A phenylalanine on a β-strand, flanked by an isoleucine and facing a helix, gave this binding site its character. The target was a PsbP C-terminal domain-containing protein from Pedobacter, and the binder was a 77-residue minibinder. All structures and binding effects described here were predicted by computation, and none was measured.

Target sequence: MSKTGGLNNDAAIQFRNMVKDVSGYVIKEGKSVKLFDDPANQDINQYYDQFIKDFLQDKPERKIGSVIQSTNGDVKFMSTDLTFLDDETMIYYYYFIGIAETKNNFYKVICISTLDNKNLFKSDFQKIFNSVKD

Starting binder: QDRNYVSFNFTLEDDDDGNVIGFPFFLADDDDDDEKQLFEFEQPVKNGGGNDYIVYTYEYDPKTKEFKLLSSELRTN

Structure prediction before any mutation:
Amino acid sequence: MSKTGGLNNDAAIQFRNMVKDVSGYVIKEGKSVKLFDDPANQDINQYYDQFIKDFLQDKPERKIGSVIQSTNGDVKFMSTDLTFLDDETMIYYYYFIGIAETKNNFYKVICISTLDNKNLFKSDFQKIFNSVKD
Amino acid sequence: QDRNYVSFNFTLEDDDDGNVIGFPFFLADDDDDDEKQLFEFEQPVKNGGGNDYIVYTYEYDPKTKEFKLLSSELRTN
């Protein structure tokens, strides 16, 4: 279902810089106690795979970059670039997709610019993403 | 050296556990540009039934390097 007032209704926070034309959101998802006996469904690789397979899959010229993994302290990070053509506006968009795993939570950190501005903002998006902790 | 960055923390709370989480937002500060920037942050209302959001509007002034809260507004989808 498309969202008209915000970026994602499930987000714990959404942000926009109206002047720089960047935006994003963070989704926080607690690890399930009900699925305690199935730890494989709780690792960051499965969480990423379940998310990315259908995310924006209907967009023309959707491309997914290589996954980058890292760790900082106890937090695991996976990130990739996603680009697509928005055929309603004919604008190419860049989505920075970051998945972070802490002891008790998974986070989706999504940062957005036009594709033309990717090189200008990607390092800023990485800094936002790498700052995740709880 | 690193680029000039500005940040502020936005705190998320989990109703069930009372957890507090900060998300510092780092965006490059363009020293050649005196133009103020406008940030909008949107969070769901904790006890509002899932349809209500608080929208914060901040102004960033590159001369002072500070964020100023302009408004907070309750919205319903």

Each mutant was built on the running best, initially the starting binder, and compared with it. Target residues are identified as such, and all others belong to the binder.

## Mutant 1: D30L and Q37E

D30L changed a loop residue that grazed target K20, and Q37E a strand residue that lay against that lysine and hydrogen-bonded to target N17. The predicted affinity trailed that of the running best by a wide margin. No reliable pose emerged. Glutamate lacks glutamine's hydrogen-bond donor and leucine removes a charge near the lysine, so either could have been responsible.

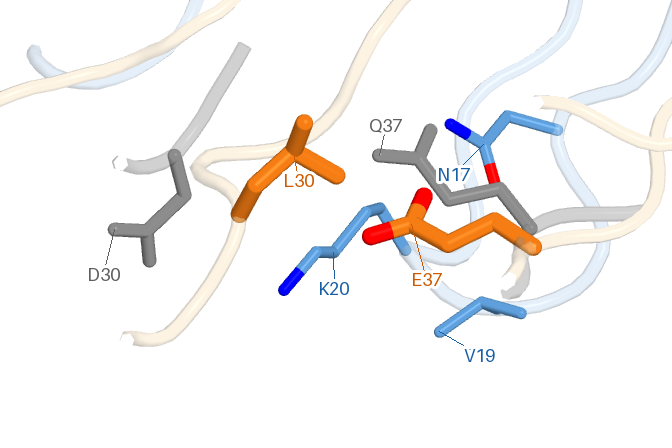
Q37E and D30L near target N17, V19 and K20, with old side chains gray, new ones orange and target residues blue. Throughout, dashed lines are the polar contacts of just the one model drawn; a bond that most other predictions lack is treated as absent in the text.

## Mutant 2: P24Q and P44E

P24Q and P44E replaced prolines resting on target S131 and A12, respectively. With them, the binder was expected to bind less tightly. Q24 kept a backbone hydrogen bond to target S131 but lost the packing, and Q43 left target I13. E44 added a backbone bond to target A12, perhaps too little to repay the lost proline rigidity.

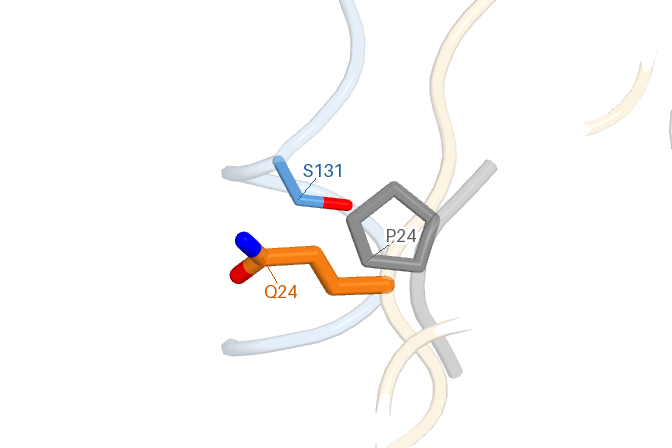
P24Q beside target S131.

## Mutant 3: F25L and F39E

F25L and F39E removed two aromatic rings, the first lying against target F15 and I128, the second against target N17. The modelled hold on the target became far looser. The binder could not be placed with confidence, so lost packing was a plausible cause that could not be assigned to either position.

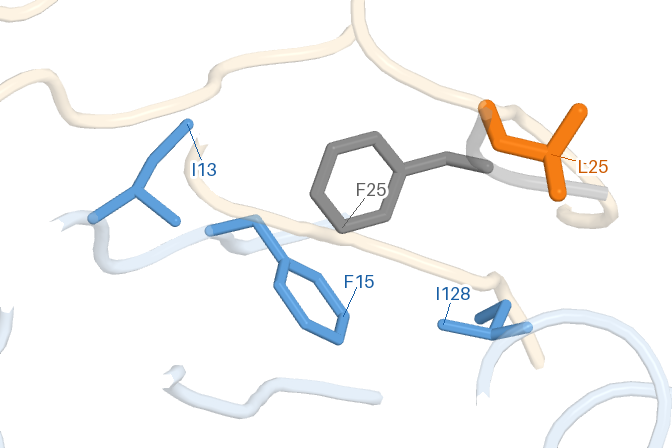
F25L near target I13, F15 and I128, with the mutant laid onto the earlier pose.

## Mutant 4: N19A and V20T

N19A altered a loop residue that brushed target K28, and V20T a strand residue without a stable partner. The computed affinity exceeded that of the running best, and both mutations were carried forward. A19 settled against target Y107 and D134, while T20 formed a backbone hydrogen bond with target K133. The small alanine may have let the chain approach closely enough for strand pairing.

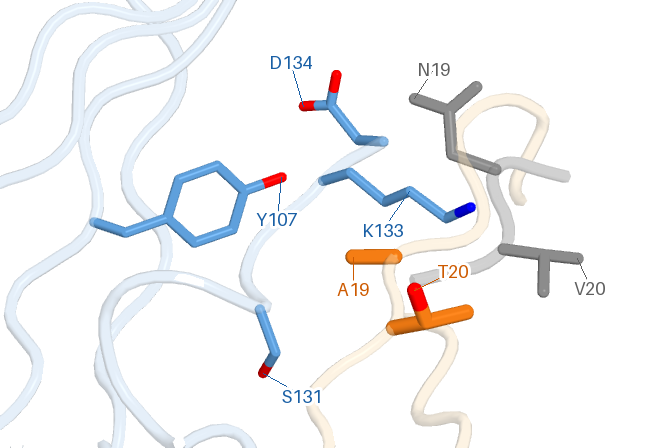
N19A and V20T near target Y107, S131, K133 and D134, with the old binder laid onto the new pose.

## Mutant 5: L12R and P24M

L12R replaced a loop leucine touching target A12, and P24M the proline now lying against target D124 and I128. This mutant was expected to bind less tightly. R12 found no lasting partner and M24 retained only target D124. The loss of nonpolar contact or the added positive charge may have outweighed a new salt bridge between D15 and target K28.

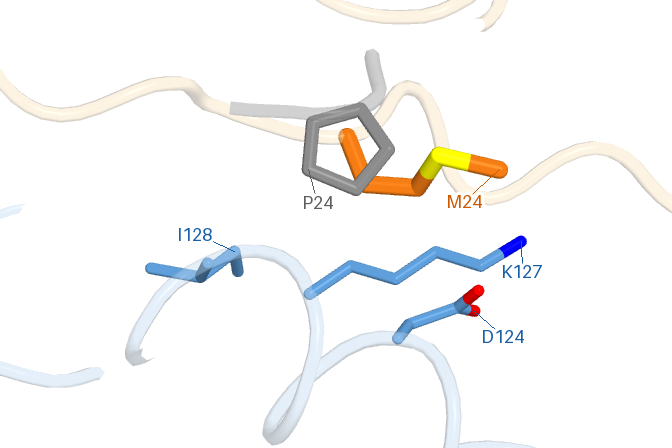
P24M beside target D124, K127 and I128.

## Mutant 6: P24M and E35R

P24M again replaced the proline on target D124 and I128, this time with E35R, at a loop position touching target V19. The predicted hold was neither clearly tighter nor looser, and the pair was not kept. M24 moved to target K127, and R35 stayed on target V19. This pointed to L12R as the liability in the previous mutant, unless E35R had masked a cost.

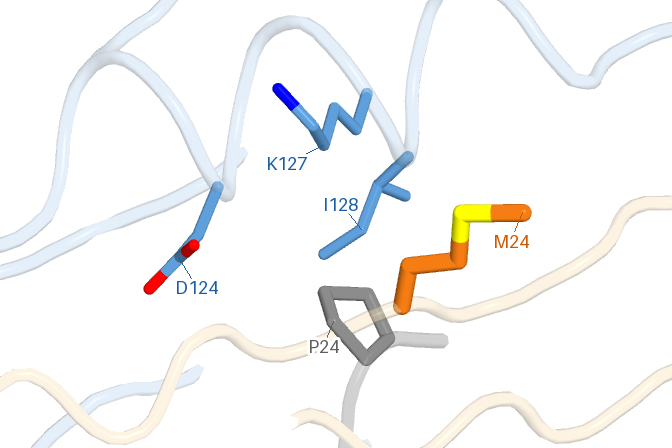
P24M with target D124, K127 and I128.

## Mutant 7: L38F and E42A

L38F and E42A changed strand residues whose backbones paired with target M18 and Q14, with L38 also leaning on the methionine. The computed affinity roughly equalled that of the running best, which stood. Both backbone bonds survived, and F38 maintained the packing. Strand pairing uses main-chain atoms, which probably explained the tolerance.

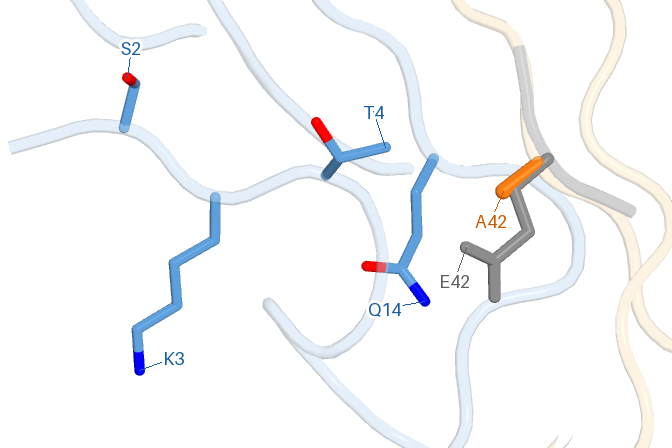
E42A near target S2, K3, T4 and Q14.

## Mutant 8: A19K and T20Y

A19K enlarged the residue against target Y107 and D134, and T20Y the one paired with target K133. With these mutations, weaker binding was expected. Neither new residue held a steady contact, and I21 lost target I128. This segment seemed to need compact side chains at one or both positions.

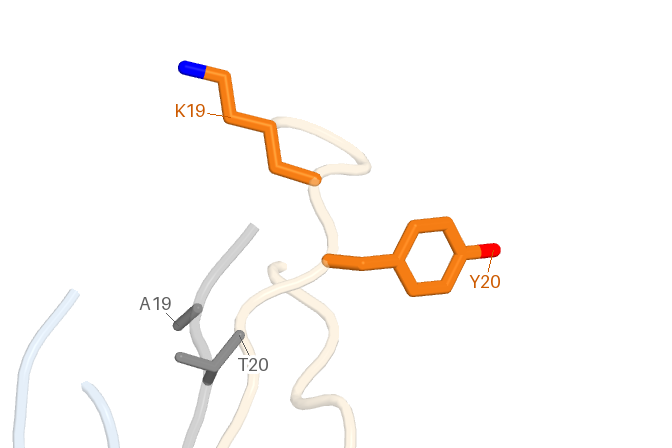
A19K and T20Y, with the old binder laid onto the new pose.

## Mutant 9: D17E and F25P

D17E lengthened a loop residue that skimmed target K28 and N105, while F25P replaced a ring that by now had no consistent contact. The modelled hold tightened, and this mutant became the running best. E17 and P25 only grazed target K28 and D124, respectively, but F26 reached target F15 and the L27 backbone bonded to target D124. Proline may have shaped the loop to present its neighbours better, although its effect was not isolated.

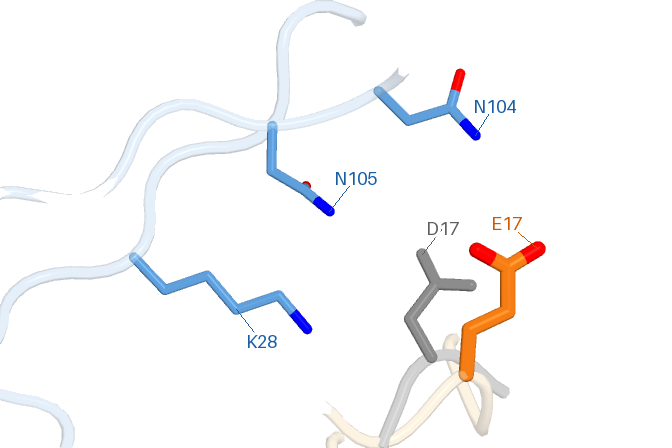
D17E near target K28, N104 and N105.

## Mutant 10: F41R and E42Q

F41R replaced a strand residue covering target I13 and F15, and E42Q its neighbour, paired with target Q14. The predicted affinity fell far below that of the running best. Q42 kept the pairing, but R41 retained only target I13, which F8 and F23 both left. Since position 42 had accepted alanine, the likelier cause was placing a charge on the hydrophobic patch.

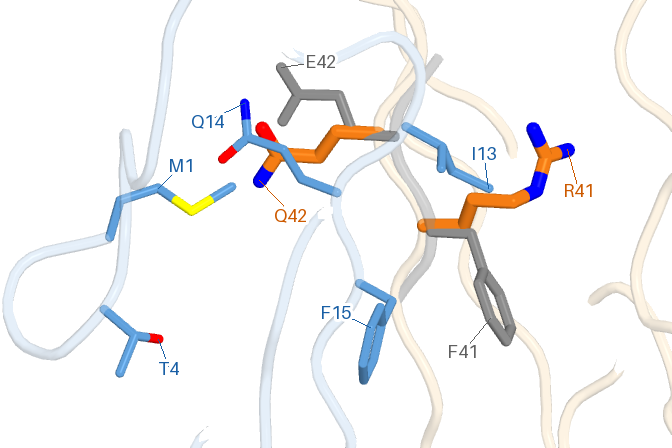
E42Q and F41R near target M1, T4, I13, Q14 and F15.

## Mutant 11: D31P and Q43M

D31P changed a loop residue with no regular target partner, and Q43M a strand residue against target I13. The binder was expected to bind more tightly, and both were retained. M43 stayed on target I13, P31 made no steady contact, and L27 took over target L120 and F121 from A28. Methionine plausibly suited the isoleucine better than a polar amide did, and proline may have stiffened the loop.

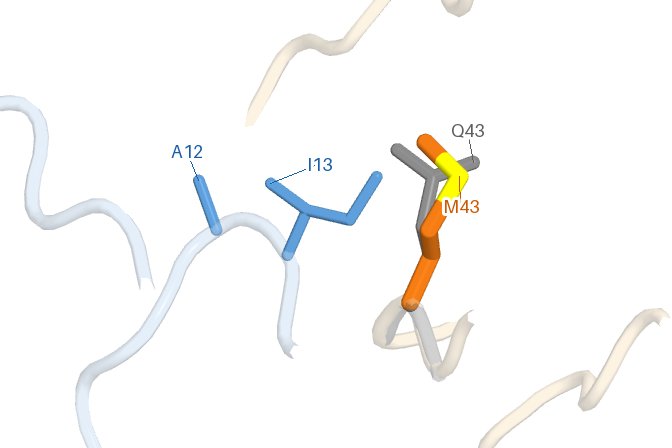
Q43M beside target A12 and I13.

## Mutant 12: E35Q and E42K

E35Q neutralised the residue on target V19, and E42K reversed the charge of the one paired with target Q14. The computed hold was essentially unchanged, and neither was adopted. Both contacts persisted, and K42 also lay along target Q14. Charge appeared to matter little at these positions.

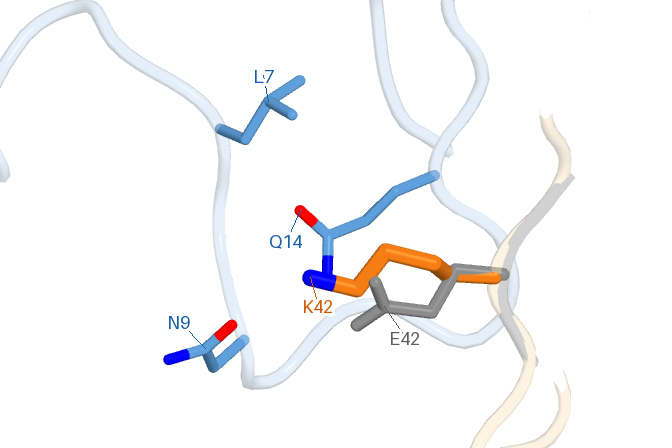
E42K near target L7, N9 and Q14.

## Mutant 13: F23G and E42F

F23G deleted a ring spanning target I13, F15 and I128, while E42F added one at the position paired with target Q14. The predicted affinity lagged far behind that of the running best. G23 scarcely reached target I128, whereas F42 gained packing against target L7, Q14 and R16. Given the tolerance of position 42, stripping the central patch of its cover was the probable cause.

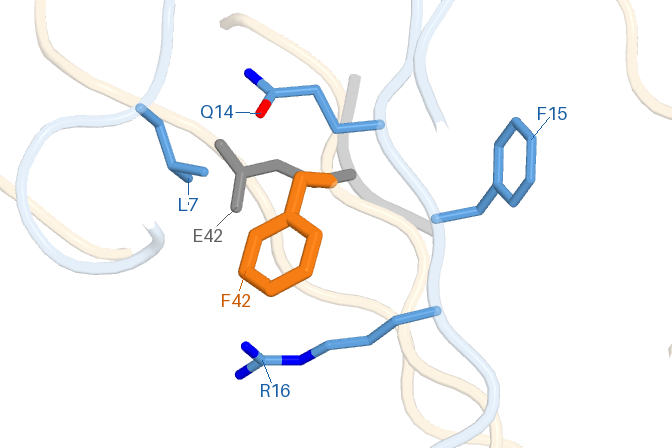
E42F near target L7, Q14, F15 and R16.

## Mutant 14: G18R and P25K

G18R and P25K changed loop residues in only glancing contact, the first with target K28 and D134, the second with target D124. Much weaker binding was expected. No dependable pose was obtained, so contacts offered no explanation. Glycine and proline may have supported loop shapes that long, charged residues could not.

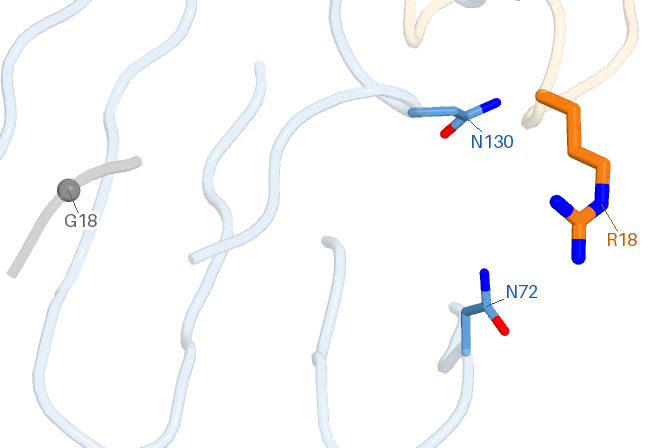
G18R near target N72 and N130, with the mutant laid onto the earlier pose.

## Mutant 15: F23L and L38T

F23L shrank the side chain on target I13, F15 and I128, and L38T changed the partner of target M18. The modelled hold loosened. T38 preserved both backbone bond and packing, but L23 no longer reached target I13, suggesting that leucine was too small to span the patch.

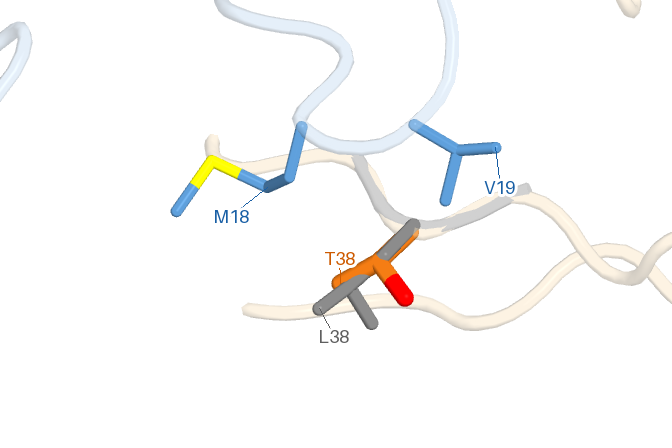
L38T beside target M18 and V19.

## Mutant 16: L12Q and Y53H

L12Q replaced the leucine on target A12, and Y53H a strand residue just reaching target N9. The computed affinity about matched that of the running best, which remained in place. H53 stayed marginal, and Q12 lost target A12. That contact thus seemed dispensable, implying that any cost of L12R had come from arginine's charge or size.

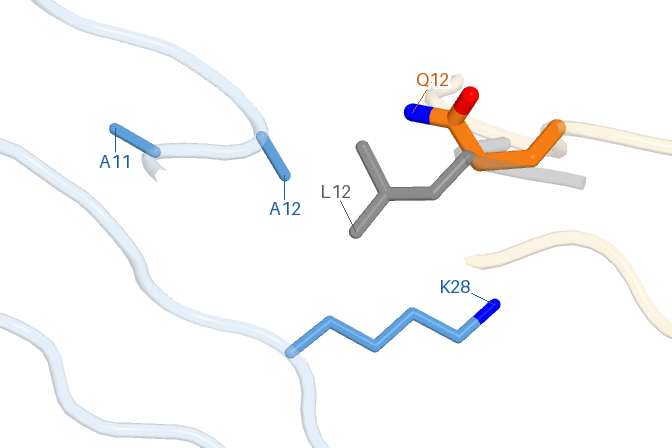
L12Q near target A11, A12 and K28.

## Mutant 17: F26Y and P44R

F26Y added a hydroxyl to a ring nestled among target N17, V22, F121, D124, F125 and I128, and P44R replaced the proline on target A12. The binder was expected to bind far less tightly. Y26 touched only target K20, F121 and D124, although R44 gained hydrogen bonds to the target backbone at N9, A11 and A12. The largely nonpolar pocket probably excluded the hydroxyl, but both mutants lacking P44 fared poorly, so its loss may have contributed.

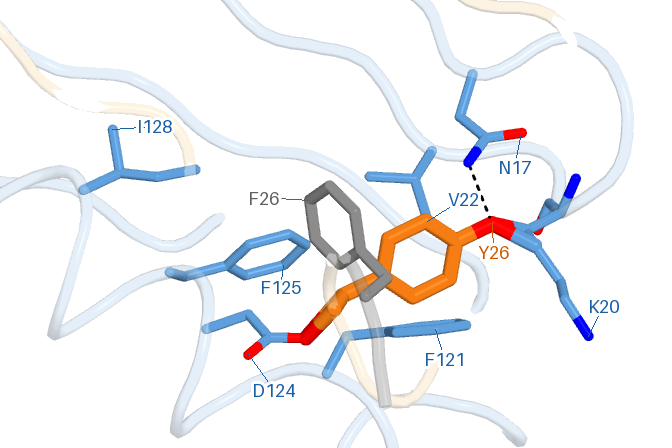
F26Y among target N17, K20, V22, F121, D124, F125 and I128.

## Mutant 18: F10T and G22T

F10T replaced a loop ring against target A12, V26, K28 and Y107, and G22T a strand glycine whose backbone bonded to target S131. The predicted hold became tighter, and both were carried forward. T10 kept target A12 and Y107, and T22 kept its bond. The backbones of E17 and A19 gained bonds to target N105 and Y107, and I21 reached target I13. Less bulk may have let the loop settle, or threonine may have steadied the strand.

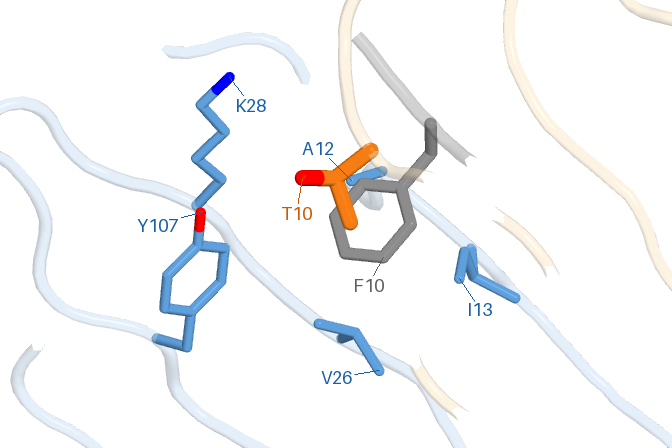
F10T near target A12, I13, V26, K28 and Y107.

## Mutant 19: F23L and D33E

F23L again reduced the side chain on target I13, F15 and I128, while D33E lengthened a loop residue salt-bridged to target K20. The computed affinity fell far short of that of the running best. L23 once more lost target I13, E33 lost the salt bridge, and the recently gained bonds to target N105 and Y107 disappeared. The steeper fall than in mutant 15 hinted at a cost from D33E, though the two mutants had different parents.

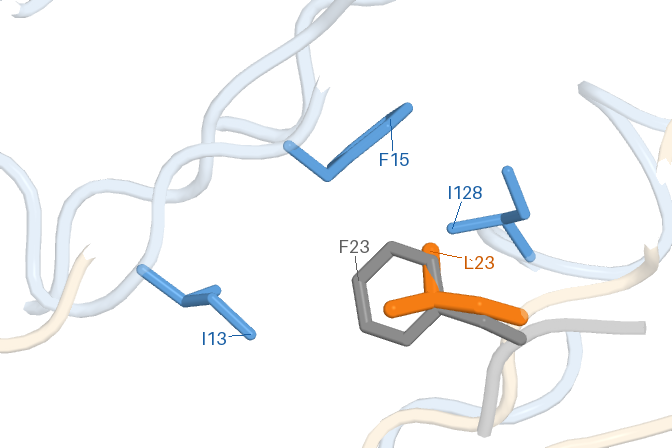
F23L beside target I13, F15 and I128.

## The resulting design and the target's preferences

Mutant 18 was the best overall and was predicted to bind far more tightly than the starting binder, with a confidently modelled interface. It carried F10T, D17E, N19A, V20T, G22T, F25P, D31P and Q43M.

Final binder: QDRNYVSFNTTLEDDDEGATITFPPFLADDPDDDEKQLFEFEMPVKNGGGNDYIVYTYEYDPKTKEFKLLSSELRTN

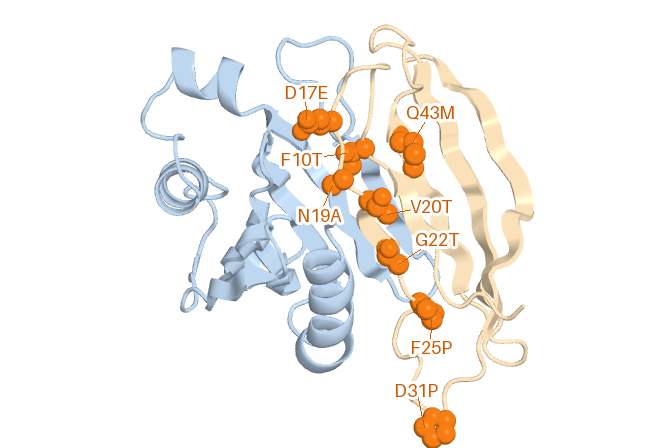
The final complex, with the target pale blue, the binder pale orange and side chains that differ from the start as orange spheres.

The predictions favored hydrophobic packing framed by backbone pairing. Phenylalanine suited binder position 23, over target I13, F15 and I128, position 41, on target F15, and position 26, in the pocket lined by target V22, F121 and F125. The nonpolar I21, L27 and M43 extended this surface. On one side, positions 38, 40 and 42 paired with target M18, R16 and Q14, with considerable side-chain freedom at 42. On the other, compact residues at 19, 20 and 22 lay along target Y107, K133 and S131. At the rim, the acidic D16, D33 and E40 met target K28, K20 and R16, and Q37 bonded to target N17.

The predictions argued against shrinking F23, adding polarity at 26 or 41, enlarging 19 and 20, or placing arginine at 12. They also favored leaving G18, P25, Q37, F39 and P44 intact. Because the mutations always came in pairs, each of these single-position preferences remained an inference.